A site that mixes methionines and aromatic rings with charged side chains and exposed backbone poses a chemical problem: a binder must cover the greasy groups without stranding the polar ones. The target here was a nitroreductase family protein from Paenibacillaceae, and the binder a helical minibinder of 64 residues. All structures and outcomes below came from prediction rather than measurement, and real binding may differ.

Target: MNHRSIRKFKDEKLAPFQIETIVPAAQMASSSRFMQAYSIIGLTNPALKRELREITKTPYIEENGHLFIFCADLKRFTVMGNEQEQRDMRTMLESSTVYQTAVIDASLAAQNAVLAAESLGLGAVIMGSVNKDIRRLDQMLALPEYVVPLFGIAVGVPDQQPEIKPRLPSTRPAARITATPAGHGVTSTCSN

Starting binder: GIEELIEKMDELADEIEENPDDEDLREEVYEYFKKGKKLFKKNPDNSDLGFYLFIFLLFFIRFR

Structure prediction before any mutation:
């Protein structure tokens, strides 16, 4: 498998079965203790995608077959249990390394999502640029406390010839697929 | 001390993940959760202890 980022996509939205293949594949990524400390949001609202394009100056954030936003999500833990357990949970989360684990787990899930998209013949690209105005992104997605956007993945039918990028020390094409063993689970897609 | 407690909690986290319905193990996890909470009051910035307390609390909520 040759990993090449695709940043230009045909005007064709992903079919539901493609999303339903990619998301579970992401969710099968290794995760510490099955915490499921991330959320995958499908951003479909055209006005929000256009605004994010203007903020990031990144055309393929709008012009894609589907856009995923990956978030660290500790909110799901803060609403579990009774009132005392919720107070204890907030204290433990605020003093722990769980956020770092959430970032790692989300990143492993993202790589699995990319591989799944590519196995379907789709192109994909991971985008850190969604964080150029994180305060605005937080507002646009109405993210609650304890949910933090990390990066996006644009997926779609390729509309470009892939470019092979040099990597050191690897000359290619061995993108080492490191499926870190861990289970994980996840939450929801967001559409507006 | 606190490092030894954290090491034991790590071992228990692995064991309970593999055997979540083992009642003796659940009791031991609960005892170490209580011990850890007392030490956490004295060491509230110990991020490793916070992590394992979170793991144990999550376990009890999910599997009660």
């Amino acid at each position: 498998m040759n990993h090449r980022s695709i940043r230009k996509f045909k005007d064709e939205k992903l079919a539901p079965f493609q999303i339903e293949t990619i998301v579970p594949a992401a969710q099968m990524a290794s995760s510490s203790r099955f915490m499921q400390a991330y959320s995958i949001i499908g951003l479909t609202n055209p006005a929000l995608k256009r605004e994010l394009r203007e903020i990031t100056k990144t055309p393929y954030i709008e012009e894609n077959g589907h856009l995923f936003i990956f978030c660290a999500d500790l909110k799901r833990f803060t609403v579990m249990g009774n009132e005392q357990e919720q107070r204890d949970m907030r204290t433990m989360l605020e003093s722990s390394t769980v956020y770092q684990t959430a970032v790692i787990d989300a990143s492993l899930a993202a790589q699995n999502a990319v591989l799944a998209a590519e196995s379907l013949g789709l192109g994909a690209v991971i985008m850190g640029s969604v964080n150029k105005d994180i305060r605005r992104l937080d507002q646009m997605l109405a993210l609650p406390e304890y949910v933090v956007p990390l990066f996006g993945i644009a997926v779609g039918v390729p509309d470009q010839q892939p470019e092979i990028k040099p990597r050191l020390p690897s000359t290619r094409p061995a993108a080492r697929i490191t499926a870190t063993p861990a289970g994980h689970g996840v939450t929801s897609t967001c559409s507006n | 001390g606190i490092e030894e407690l954290i090491e034991k909690m790590d071992e228990l986290a692995d064991e309970i993940e593999e055997n979540p319905d083992d009642e003796d193990l659940r009791e031991e996890v609960y005892e170490y959760f209580k011990k850890g909470k007392k030490l956490f009051k004295k060491n509230p910035d110990n991020s490793d202890l916070g992590f394992y307390l979170f793991i144990f609390l999550l376990f009890f909520i999910r599997f009660r």

Mutations were always in the binder, and each mutant was compared with the best design up to that point, the working design.

The first mutant was F51Y/L58I, on the third helix, where Phe51 had touched target Val98 and Leu58 had touched target Phe77 and Met80. Predicted affinity increased, and this became the working design. Tyr51 reached target Thr97 and Thr101 as well as Val98, while Ile58 traded Met80 for Phe34. A hydroxyl-bearing ring plausibly suited the threonines, though neither mutation was tested alone.

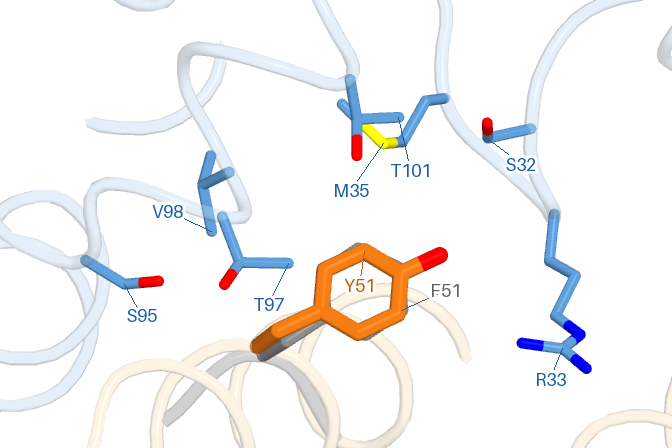
F51Y near target Thr97, Val98 and Thr101, with the old side chain gray, the new one orange and target residues blue. Throughout, dashed lines are the polar contacts of just the one model drawn; the text goes by what most predictions agree on, which may be fewer bonds.

F33Y/F40L changed two second-helix rings, both resting on target Met92, with Phe40 also on Thr91. The pair probably made no difference to binding and was set aside. Tyr33 kept Met92 and Leu40 moved to target Ser95, suggesting that these positions had some latitude.

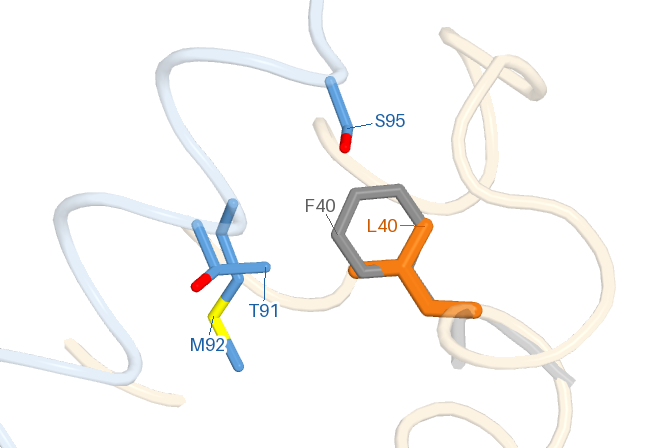
F40L beside target Thr91, Met92 and Ser95.

In L53I/I61V, Leu53 had covered target Met92, and Ile61 target Met80, Gly81 and Glu85. Once these mutations were made, the modelled interaction was severely undermined. Both replacements kept their partners, but binder Phe33 and Leu57 lost Met92. Branching near the backbone at 53, or a shorter reach at 61, may have spoiled the fit.

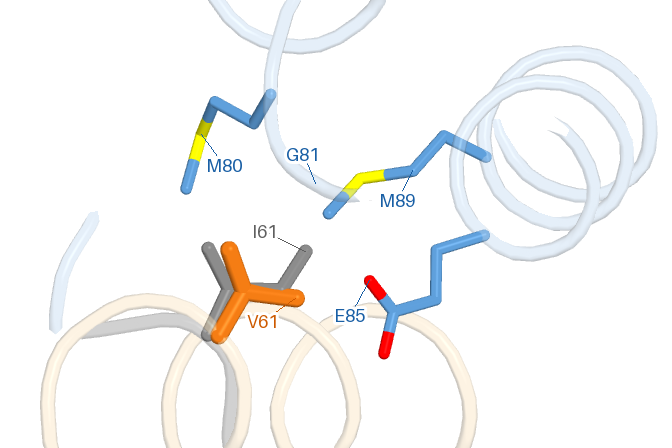
I61V beside target Met80, Gly81 and Glu85.

Next came F33Y/G50K/F54M. Phe33 had touched target Met92, Gly50 had only grazed Met92 and Ser95, and Phe54 had sat among Met35, Phe77, Met89, Leu93 and Val98. Against the working design, this mutant likely won on binding, and it was adopted. Tyr33 stayed on Met92, Lys50 lay along target Met92, Glu94 and Ser95 and hydrogen-bonded to the Glu94 backbone, and Met54 met Met35, Met92, Leu93 and Val98. Lysine may have filled empty space while flexible methionine adapted to the hydrophobic patch.

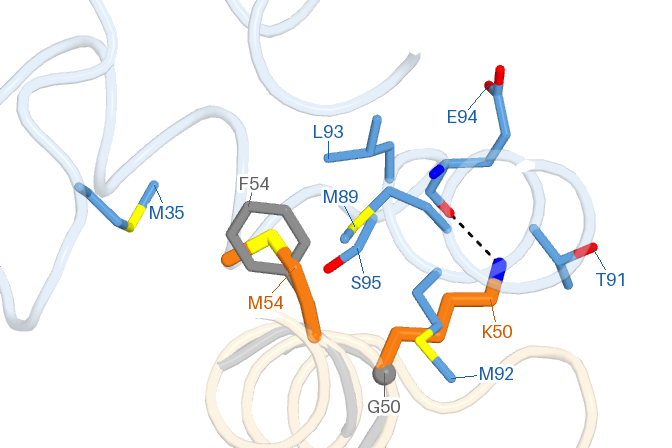
F54M/G50K near target Met35, Met92, Leu93 and Glu94, with the old binder laid onto the new pose.

E17T/N46A/M54Q altered Glu17, which lay on target Arg33 and Phe34, the loop residue Asn46, which had no regular partner, and Met54 in the hydrophobic patch. Predicted binding worsened sharply, and the binder could not be placed reliably. Glutamine resembles methionine in size, but its amide would be costly to bury, which offered one explanation.

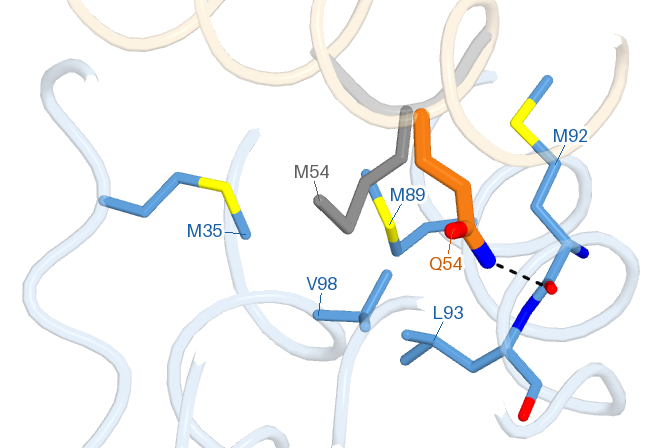
M54Q with target Met35, Leu93 and Val98.

In S47T/Y51N/R62W, Ser47 had hydrogen-bonded to target Ser95 and Ser96, Tyr51 had covered Thr97, Val98 and Thr101, and Arg62 had bonded to the Phe34 backbone and touched Met80. This variant was expected to be a much weaker binder. Thr47 and Asn51 touched only Thr97, and Trp62 lay against Phe34 and Met80 without the bond. Lost hydrogen bonds and lost ring coverage probably both mattered.

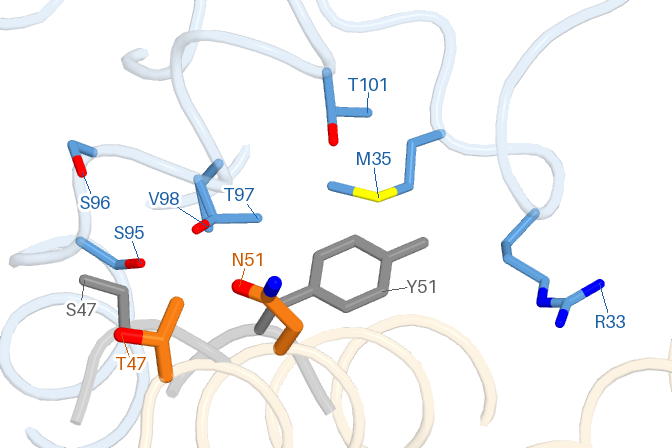
Y51N/S47T near target Ser95, Ser96, Thr97 and Val98.

L53N/L57A/I58K replaced Leu53 on target Met92, Leu57 on Glu85, Met89 and Met92, and Ile58 on Phe77 and Met80. Computed affinity fell steeply, and no trustworthy arrangement emerged. An amide, a stub and a charge were presumably poor covers for this oily surface.

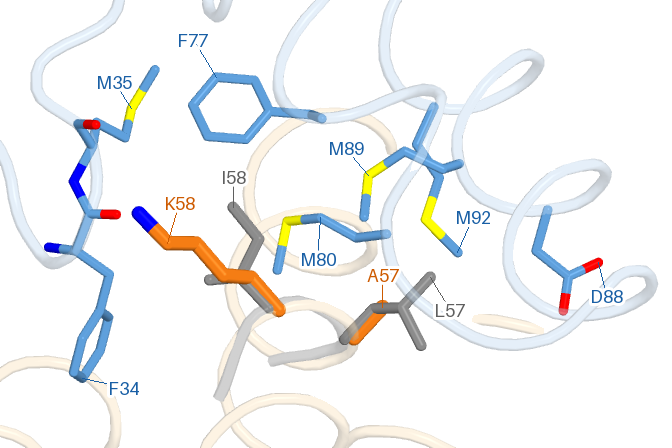
I58K/L57A near target Phe77, Met80, Met89 and Met92, with the mutant laid onto the earlier design's pose.

Before D48Y/K50S/Y52E, Asp48 had hydrogen-bonded to target Thr97, Lys50 had spanned Met92, Glu94 and Ser95, and Tyr52 had brushed Arg33. These mutations probably impaired binding greatly. Tyr48 merely leaned on Thr97, Ser50 bonded to the Met92 backbone instead, and Glu52 found no lasting partner. Binder Ser47 also exchanged its bond to Ser96 for one to Thr97, so a disrupted polar network seemed a likely cause.

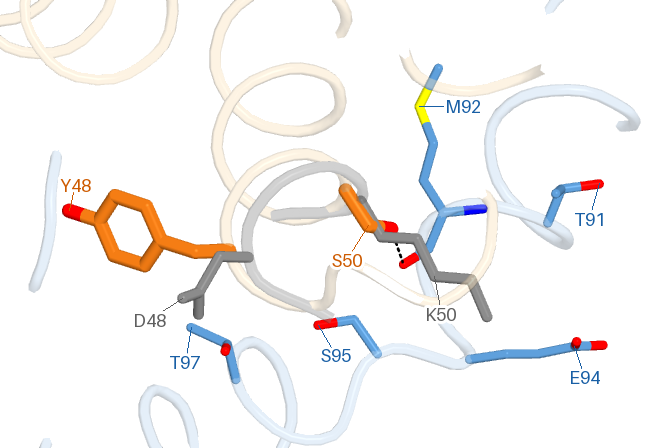
K50S/D48Y near target Met92, Glu94, Ser95 and Thr97.

A13L/L53D/I55K changed Ala13, next to target Arg33, Leu53, on Met92, and Ile55, on Arg33, Phe34 and Met35. With these in place, the predicted interaction was badly weakened, and the binder's position became uncertain. Aspartate may have been stranded against methionine, and lysine repelled by Arg33.

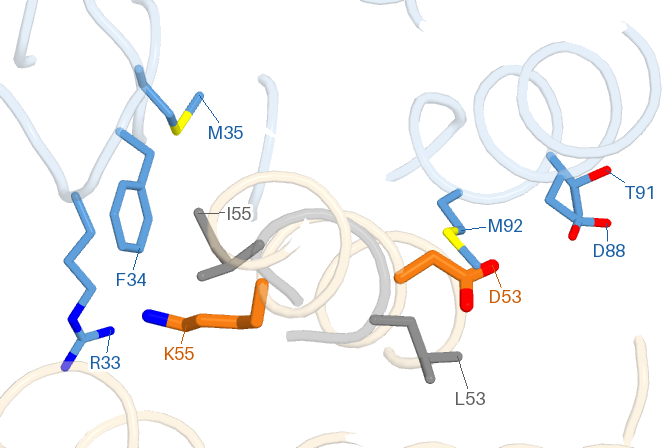
I55K/L53D near target Arg33, Phe34, Met35 and Met92, with the mutant laid onto the earlier design's pose.

In I16V/L53E/R64Q, Ile16 had touched target Phe34, Leu53 had touched Met92, and Arg64 had formed a salt bridge with Glu85. The mutant likely lost on binding by a wide margin, and its docking was unresolved. A carboxylate at 53 was again suspect, although glutamine at 64 also removed a complementary charge.

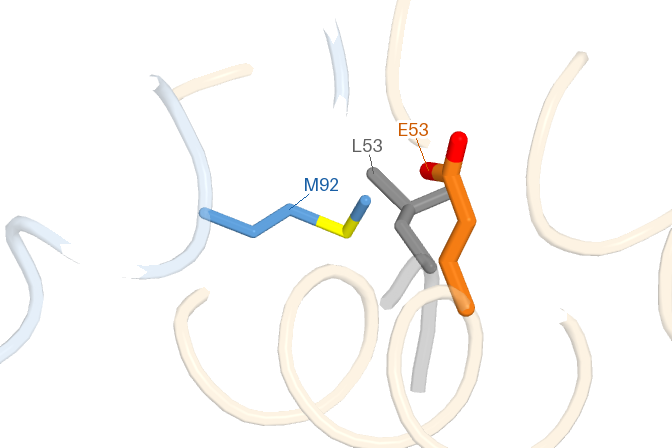
L53E with target Met92.

K50A/I58L/R62I removed Lys50 and Arg62, bonded to the backbones of target Glu94 and Phe34 respectively, and Ile58, on Phe77 and Met80. Modelled binding worsened. Leu58 added target Met35 and Met89, but Ala50 and Ile62 made only packing contacts, and binder Ser47 lost its hydrogen bonds. Extra hydrophobic contact apparently did not repay the missing polar ones.

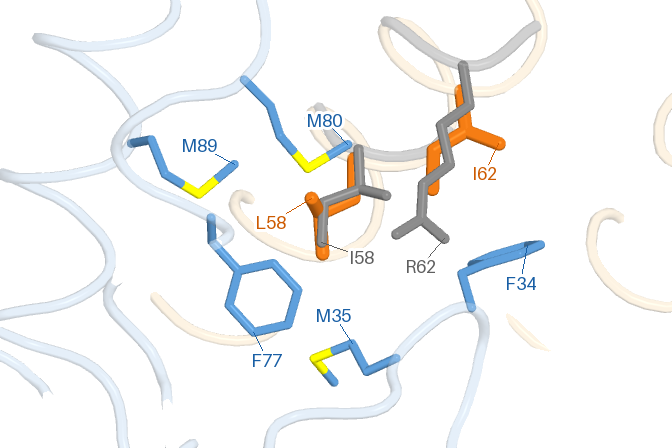
I58L/R62I near target Phe34, Met35, Phe77 and Met80.

F40Y/F59L altered Phe40, by now just skimming target Thr91, and Phe59, on target Phe34. This variant was predicted to be a weaker binder. Tyr40 settled on Thr91 and Leu59 kept Phe34, while binder Glu17 left Phe34 and formed a salt bridge with Arg33. Thinner coverage of Phe34 may have been responsible.

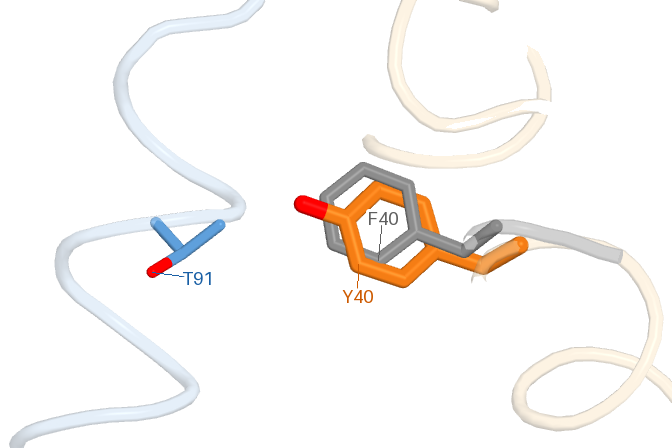
F40Y beside target Thr91.

In D10Q/F63L, Asp10 had held target Arg33 by a salt bridge and a backbone hydrogen bond, and Phe63 had touched Phe34. Predicted affinity was maintained, and the working design stayed. Gln10 scarcely reached Arg33 and Leu63 had no stable contact, but binder Glu17 formed a salt bridge with Arg33, perhaps compensating.

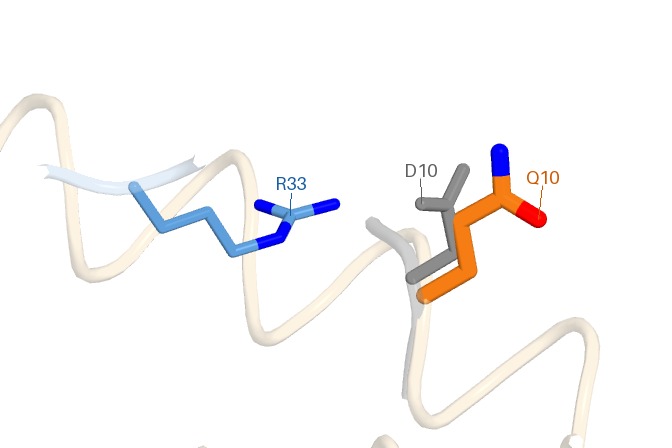
D10Q beside target Arg33.

F59H/I61Y/R62H replaced Phe59 on target Phe34, Ile61 on Met80, Gly81 and Glu85, and Arg62 with its bond to the Phe34 backbone. The combination probably impaired binding severely. The binder shifted, and although Tyr61 hydrogen-bonded to Glu85, neither histidine held Phe34. Losing that attachment, or accommodating the bulky tyrosine, could have driven the move.

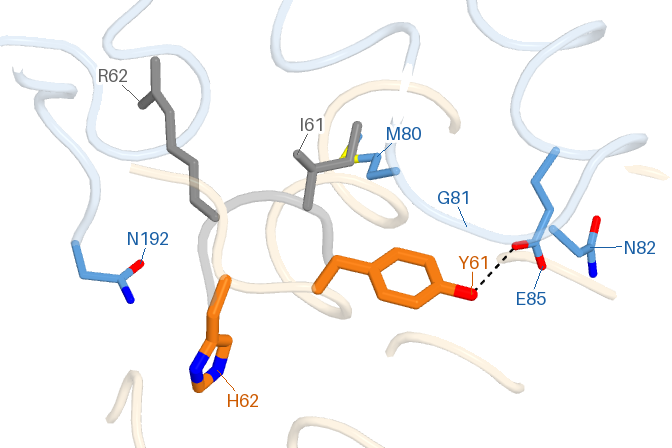
I61Y/R62H near target Met80, Gly81 and Glu85, with the old binder laid onto the new pose.

I2V/K34Q/F40L changed binder Ile2 and Lys34, neither in steady contact with the target, and Phe40, at the fringe of target Thr91. Once these were made, the computed interaction was strengthened, and the mutant became the working design. Val2 and Gln34 also lacked partners and Leu40 only grazed Thr91, so the contacts did not explain the gain.

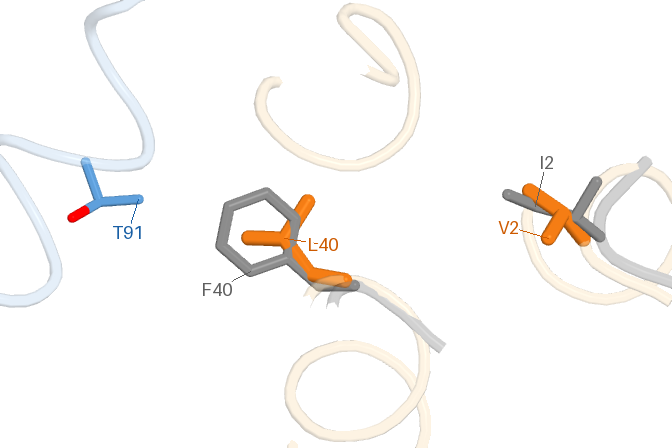
F40L/I2V, with target Thr91.

In M54I/I61T, Met54 had touched target Met35, Leu93 and Val98, and Ile61 had touched Met80, Gly81 and Glu85. Against the working design, the pair likely lost heavily on binding. Ile54 gave up Met35 for Met89 and Met92, Thr61 retained only Met80, and binder Tyr33 lost Met92. Isoleucine's shape may have fitted poorly at 54, and threonine was perhaps too short at 61.

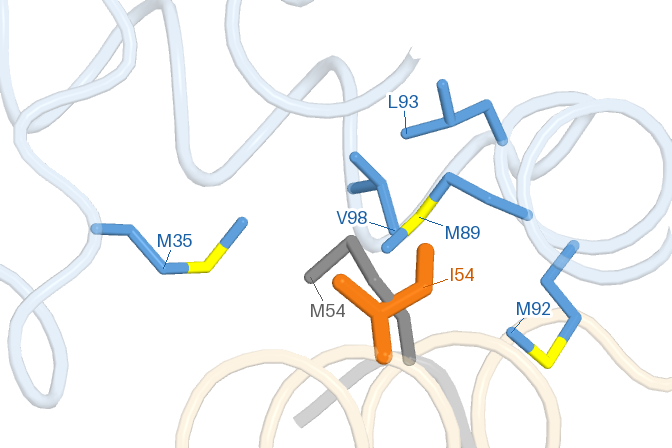
M54I among target Met35, Met89, Met92, Leu93 and Val98.

The best design overall carried I2V/F33Y/K34Q/F40L/G50K/F51Y/F54M/L58I and was predicted to bind far better than the start, with a confidently modelled interface.

Final binder: GVEELIEKMDELADEIEENPDDEDLREEVYEYYQKGKKLLKKNPDNSDLKYYLMIFLIFFIRFR

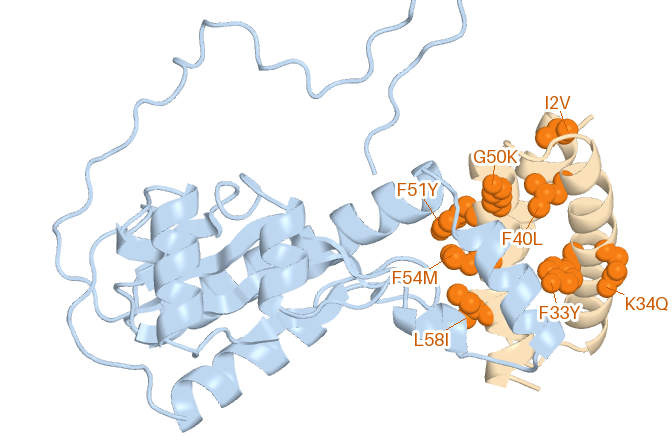
The final complex, with the target pale blue, the binder pale orange and side chains that differ from the start as orange spheres.

Since mutations came in groups, lessons about single positions remained inferences. The predictions favored a hydrophobic third-helix face, with Leu53, Met54, Ile55, Leu57, Ile58 and Ile61 covering the target's methionines, Phe77, Leu93 and Val98. They also favored aromatic rings nearby: Tyr51 by the target threonines and Phe59 on target Phe34.

Around this core, they favored binder Ser47, Asp48 and Lys50 hydrogen-bonding to the target from Glu94 to Thr97, and Arg62 bonding to the Phe34 backbone. Target Arg33 was met by first-helix carboxylates, though Asp10 seemed replaceable, and target Glu85 and Asp88 by binder Arg64 and Lys37. The predictions argued against polar or charged side chains in the core, against trading those hydrogen bonds for packing, and against assuming that conservative swaps at 53, 54 or 61 would be harmless.